User: An arginine sits between a proline and two valines at this site on a DUF3471 domain-containing protein from an Acidobacteriota bacterium. How does the starting nanobody meet it?

Target: MSGFHQLRDFRYRLTVDTAVISTLNGKPRVVTIPAKSTITILDGPFNGARLVEIFWEGKTLMMFTADLKAHAELVDRKKMGISD

Starting nanobody: QVQLVESGGGLVQTGGSLRLSCAASGRTPSINNMGWFRQAPGKEREFVSSILLITGLQFYANSVKGRFTISRDNAKNTVYLQMNSLKAEDTAVYYCAADGPKDFEVEDRDDYAYWGQGTQVTVSS

A model of the two together, with the target as the first chain:
């Protein structure tokens, strides 16, 4: 698919309990991921860099990039020539 | 322990506007989400709109998207519902609702722990 940029497999540890959004079945649900949990970036950022798609415990969820910046520590990263 | 007080309901003509307010008081630090449900005579209470208090993320029922806008003033523990382009089918009692600290389905009234007494909105032609 044109326009797809791979940020996949960056992993972060959350420093505080963090609310994220599930839209399974088209109904929005707020889910809280406990502090010290590790999440994996699946895709994004999207929509003016406001949201990222993450994977946690078998679930695909949407997290605000502001929470990622403020409340997450990089655990693993891919080697990249250009950061974005 | 949390009290929600609605205001701003009333009678308005089709196409008109109203602004509802809901002020929260009491032990509010556990509230992460506030919003509005409505109940017309003979119908179940249904989701209208809500806002996550920390992030400002807004949710809307499909029937009100583009006409209603939810907003917050966290300093006052208050949310507002601006209702424009009102239609007869918007006639209902509007209830402010707030969640507890648990995980929740945004549109499911059973996941909301705190409720106001309701304010009547009547839209007439």
């Amino acid at each position: 698919m044109s326009g797809f940029h791979q940020l996949r497999d960056f992993r972060y540890r959350l420093t505080v309990d963090t609310a994220v959004i599930s839209t399974l079945n088209g109904k929005p649900r707020v889910v809280t991921i406990p502090a010290k949990s590790t999440i994996t970036i699946l895709d994004g950022p999207f929509n003016g860099a406001r949201l990222v798609e993450i994977f946690w415990e078998g679930k695909t969820l949407m997290m605000f990039t502001a929470d990622l910046k403020a409340h997450a520590e990089l655990v693993d990263r891919k080697k990249m020539g250009i950061s974005d | 322990q949390v009290q929600l007080v609605e205001s701003g309901g009333g009678l308005v003509q089709t196409g008109g506007s109203l602004r509802l307010s809901c002020a929260a008081s009491g032990r509010t630090p556990s509230i992460n989400n506030m919003g509005w449900f409505r109940q017309a005579p003979g119908k179940e209470r249904e989701f209208v709109s809500s806002i996550l208090l920390i992030t400002g993320l807004q949710f809307y029922a499909n029937s009100v998207k583009g006409r209603f806008t939810i907003s917050r003033d966290n300093a006052k523990n208050t949310v507002y519902l601006q209702m424009n382009s009102l239609k007869a089918e918007d006639t209902a009692v509007y209830y402010c609702a707030a969640d507890g600290p648990k995980d929740f389905e945004v549109e499911d009234r059973d996941d909301y722990a705190y409720w106001g007494q309701g304010t009547q909105v009547t839209v007439s032609s």

Reply: All structures and binding effects here are model predictions, with no experiment behind them. Numbering runs sequentially along each chain, without an antibody scheme. The binder's CDR3 lies along target P28 to T32, pairing backbones with it and forming a salt bridge to that arginine, R29. CDR2 covers target I21, P28, V30 and F64.

User: The first mutant swaps binder P29->F in CDR1, and G100->S and D103->E in CDR3. Only D103 touches the target, packing on V31 and hydrogen-bonding to T32. What happens?

Reply: Predicted binding is weaker. E103 bridges to target R29 but loses the T32 bonds, although binder K102 gains some. The longer acid may fit less well, but the other swaps could contribute.

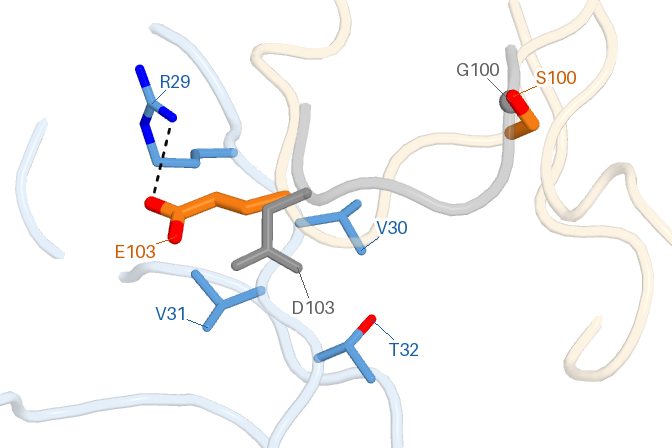
D103->E and G100->S near target R29 to T32, with old side chains gray, new ones orange and target residues blue. Here and below, any dashes link polar atoms that lie close in one sampled model; only those that persist from model to model count as bonds in the text.

User: What about F59->I in CDR2, with D103->Q and E107->Y? F59 and E107 both rest on target P28, and D103 holds T32.

Reply: This mutant underperforms badly in silico, with no reliable placement on the target. Disturbing both ends of the contacted stretch may be too much.

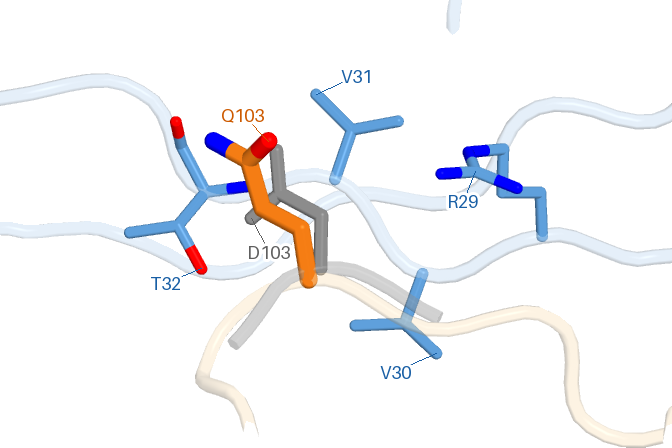
D103->Q overlaid on the earlier pose, beside target R29 to T32.

User: Take L52->Y, T55->S and D103->F. In CDR2, L52 contacts target V30 and T55 contacts F64, while D103 bonds to T32.

Reply: The combination is computed to be highly unfavorable, and its pose is uncertain. Phenylalanine's side chain cannot replace aspartate's hydrogen bonds, which is one possible cause.

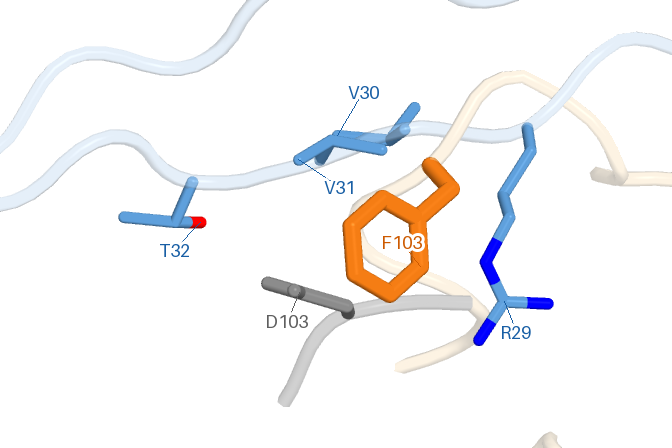
D103->F on the earlier pose, near target V31 and T32.

User: And F59->I, D103->T and F104->L? The first two touch target P28 and T32, respectively; F104 lies against V30 and pairs backbones with it.

Reply: By the model, it is far less likely to bind. No trustworthy complex emerges. Replacing two aromatic rings with smaller groups may leave the hydrophobic surface poorly covered.

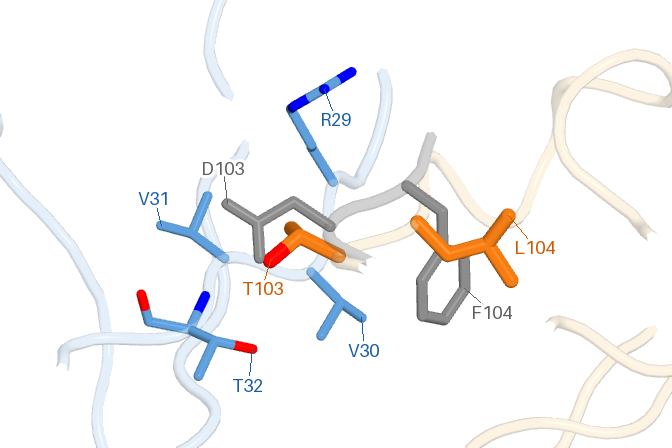
D103->T and F104->L, superimposed on the earlier pose by target R29 to T32.

User: How do L52->F, D103->N and E107->K fare, changing contacts with target V30, T32 and P28?

Reply: Predicted binding is much weaker, with no settled pose. Removing two acids and adding a lysine plausibly suits the target's positive K27 and R29 poorly.

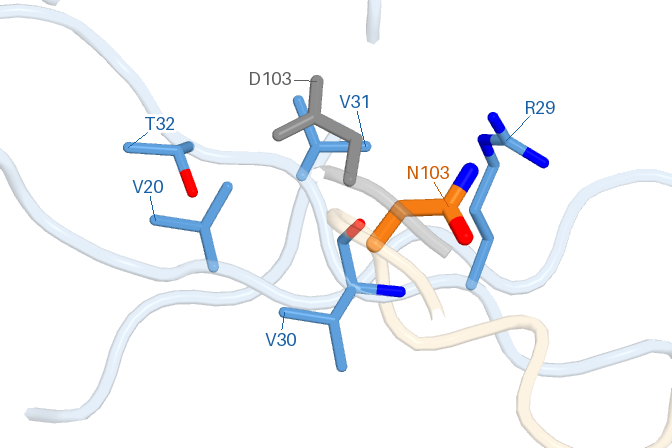
D103->N placed on the earlier pose, near target V20 and R29 to T32.

User: Consider T55->F, D103->E and F104->I, whose original residues meet target F64, V31 with T32, and V30.

Reply: It underperforms in silico. F55 spreads over target F64, A66 and D67, I104 keeps the V30 contacts, and E103 bridges to target R29 and K59. However, the bonds from position 103 to T32 disappear again, as does binder E107's contact with P28. Those losses may outweigh the additions.

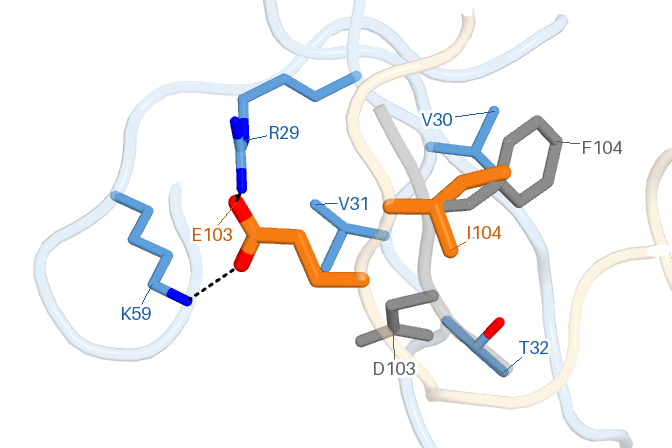
D103->E and F104->I beside target R29 to T32 and K59.

User: What of F104->L, V106->A and D111->F in CDR3? F104 and V106 pack and pair backbones with target V30 and P28; D111 has no regular partner.

Reply: The model finds binding much less likely and cannot place the nanobody confidently. Smaller side chains may give the backbone pairing too little support.

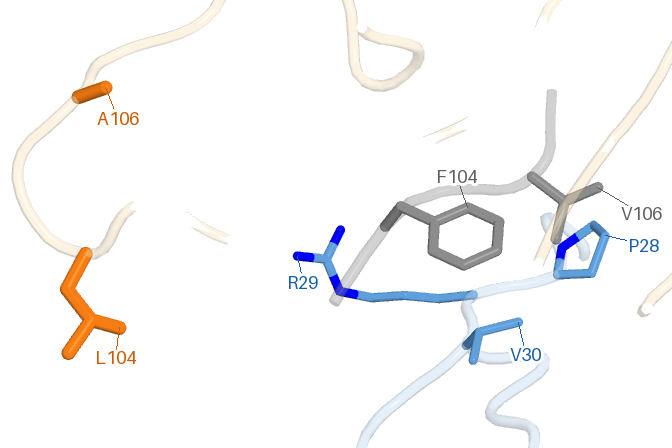
F104->L and V106->A mapped onto the earlier pose at target P28 to V30.

User: Suppose the swaps are N33->L in CDR1, L57->F in CDR2 and P101->K in CDR3. Only L57 makes contact, with target I21 and F64.

Reply: Predicted binding is essentially unchanged, so the start remains the best design so far. F57 additionally reaches target L51, and binder F59 reaches I21. Target T32 gains bonds from binder K102 but loses one from D103. Gains and losses may cancel.

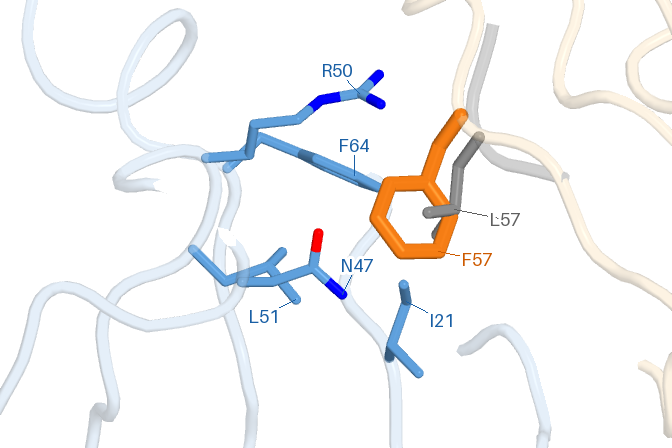
L57->F among target I21, N47, R50, L51 and F64.

User: How about F59->Y, F104->Y and V106->A? F59 and V106 sit on target P28, and F104 on V30.

Reply: These swaps are computed to be strongly unfavorable, leaving no dependable pose. Added hydroxyls may suit these nonpolar contacts poorly, or the shortened side chain at 106 may be responsible.

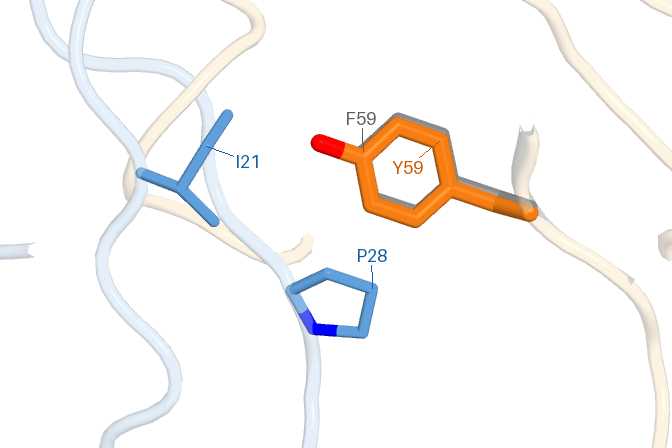
F59->Y overlaid on the earlier pose, by target I21 and P28.

User: Now L57->F with E105->G. L57 touches target I21 and F64, and CDR3's E105 forms the salt bridge to R29.

Reply: Predicted binding is stronger, making this the best design so far, and both swaps stay. F57 again adds target L51, and binder F59 adds I21. G105 only grazes the target, but binder D111 takes over the R29 bridge and V106 packs against that arginine. D103 loses one T32 bond. Fuller hydrophobic packing may help, though F57 also appears in the neutral mutant, so it cannot take sole credit.

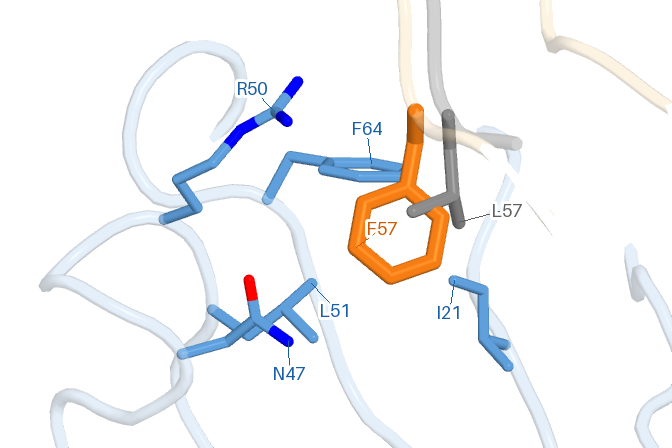
L57->F next to target I21, L51 and F64.

User: From there, what do F59->W, K102->I and E107->L do? F59 covers target I21 and P28, CDR3's K102 brushes V30 to T32, and E107 touches P28.

Reply: The mutant falls far short in silico. W59 and L107 keep the same partners, and I102 packs on target T32, so the contacts do not explain the drop.

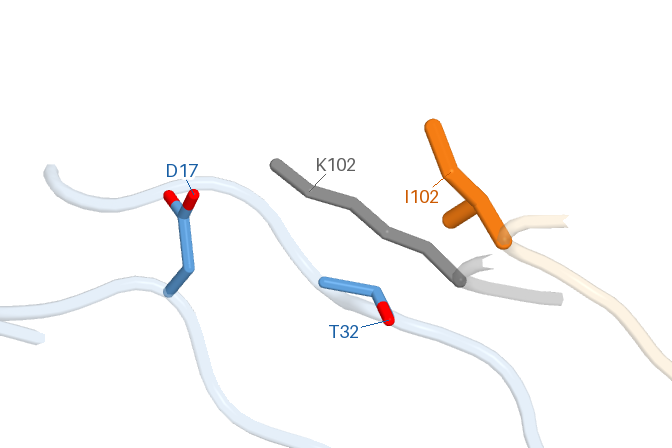
K102->I near target D17 and T32.

User: And S30->I in CDR1, Q58->E in CDR2 and R109->E in CDR3, where none of the original residues consistently touches the target?

Reply: By the model, this one is more likely to bind, and all three swaps enter the best design so far. The new residues make no steady contact either, but binder E107 gains a salt bridge to target K27. A more negative binder may complement this basic site.

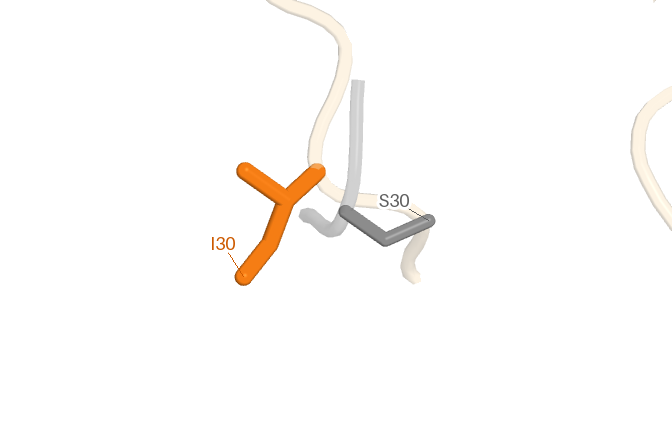
S30->I, with no target residue close enough to draw.

User: What follows from F104->D, G105->W and E107->N? F104 holds target V30, G105 skims P28 and R29, and E107 meets K27 and P28.

Reply: Predicted binding is far weaker, and the placement is unreliable. Possible causes include a charge against target V30, crowding at binder position 105 and removal of the acid facing K27.

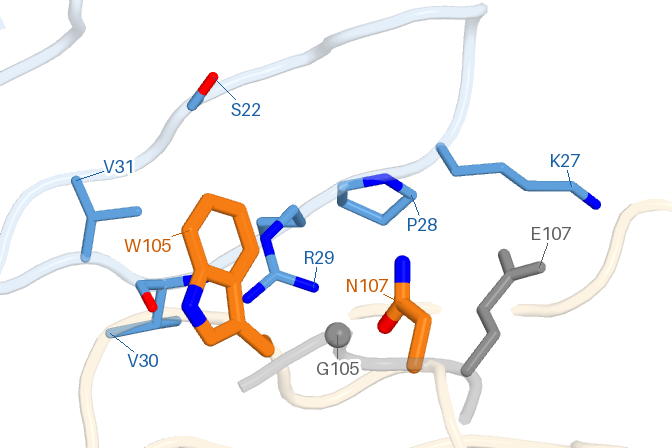
E107->N and G105->W on the earlier pose, along target K27 to V31.

User: Take F57->L, F104->W and V106->E. F57 contacts target I21, L51 and F64, F104 contacts V30, and V106 contacts P28 and R29.

Reply: It underperforms by a wide margin in silico, without a credible pose. The starting design docks with leucine at 57, so suspicion falls more on the bulkier ring and new charge in CDR3.

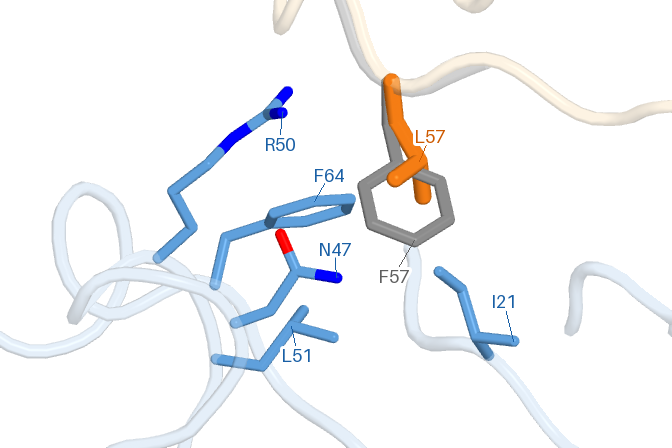
F57->L laid onto the earlier pose, among target I21, L51 and F64.

User: What about I54->R and T55->P in CDR2, plus G100->T? Only T55 engages the target, packing on F64 and bonding through its backbone to R50.

Reply: The set is computed to be favorable and carries forward as the best design so far. P55 keeps F64 but drops the backbone bond, while binder E58 now bridges to target R50. Binder V106 leaves R29, and R54 and T100 make no lasting contact. Proline may stiffen CDR2 helpfully, but no swap is isolated.

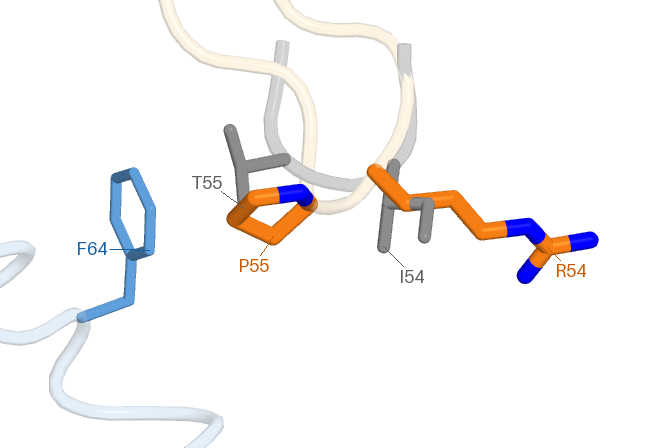
T55->P and I54->R, shown with target F64.

User: How do K102->H, F104->W and V106->G fare? K102 now bridges to target D17 and packs on T32; F104 and V106 still hold V30 and P28.

Reply: Binding becomes much less likely by the model, with no convincing complex. Histidine probably weakens the charge pair, and glycine leaves no side chain to cover target P28.

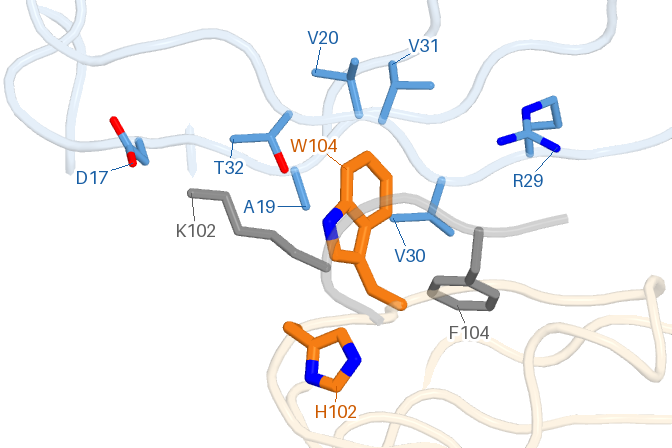
F104->W and K102->H superimposed on the earlier pose, near target D17, V30 and T32.

User: Consider L52->I, E58->Q and V106->I. At this point L52 touches target F64, E58 pairs with R50, and V106 lies on P28.

Reply: Predicted binding is weaker. I52 retains F64, and I106 keeps P28 while adding V30. Q58 offers target R50 only a hydrogen bond, so the lost salt bridge is a plausible cause.

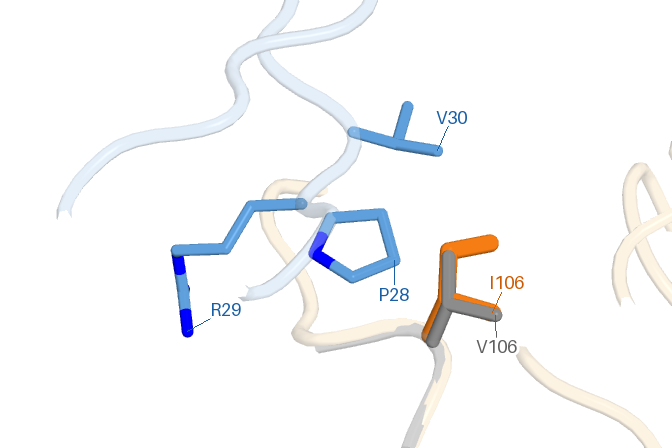
V106->I beside target P28, R29 and V30.

User: And binder N32->R with N33->L, where neither CDR1 asparagine has a stable target contact?

Reply: The pair underperforms in silico. Binder R32 just brushes target A19 and T32, L33 stays clear, and D103 loses a bond to T32. The swaps may disturb neighboring CDR3.

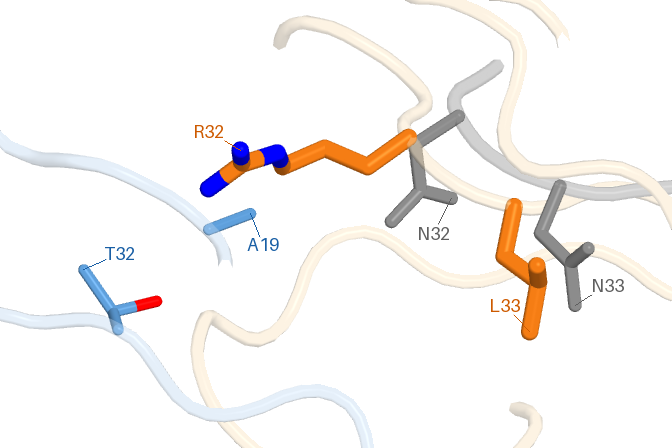
N32->R and N33->L near target A19 and T32.

User: Which design is best overall?

Reply: The one carrying S30->I, I54->R, T55->P, L57->F, Q58->E, G100->T, E105->G and R109->E. Its predicted binding is far stronger than the start's, and its interface is confidently modelled.

Final nanobody: QVQLVESGGGLVQTGGSLRLSCAASGRTPIINNMGWFRQAPGKEREFVSSILLRPGFEFYANSVKGRFTISRDNAKNTVYLQMNSLKAEDTAVYYCAADTPKDFGVEDEDDYAYWGQGTQVTVSS

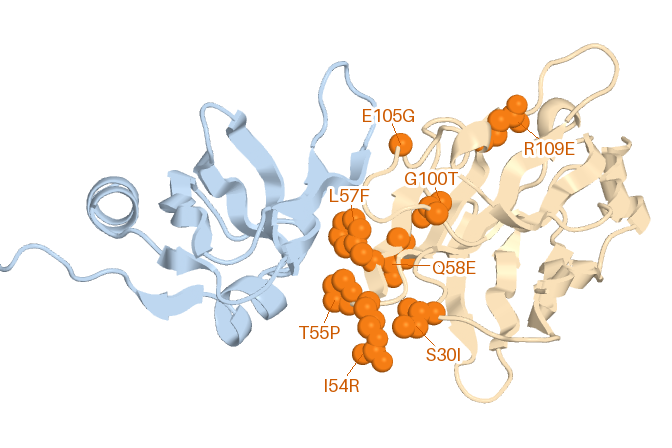
The final complex, with the target pale blue, the binder pale orange and changed side chains as orange spheres.

User: What does this target want from a binder?

Reply: The predictions favor a CDR3 that pairs backbones with target P28 and V30, supported by hydrophobic V106 and F104, with the short acid D103 bonding to T32. In CDR2, they favor nonpolar L52 and P55 on target F64, and aromatic F57 and F59 across the surface formed by I21, P28, L51 and F64.

Complementary charges surround this core: binder K102 meets target D17, E58 meets R50, and an acid meets R29. That last partner can vary, and is D108 in the final design. E107 stays on target P28, near K27.

The predictions argue against replacing D103, F104, V106, F59 or E107, since every mutant altering any of them fares worse, and against neutralizing E58. Those swaps always come in combinations, so each position's individual weight remains uncertain.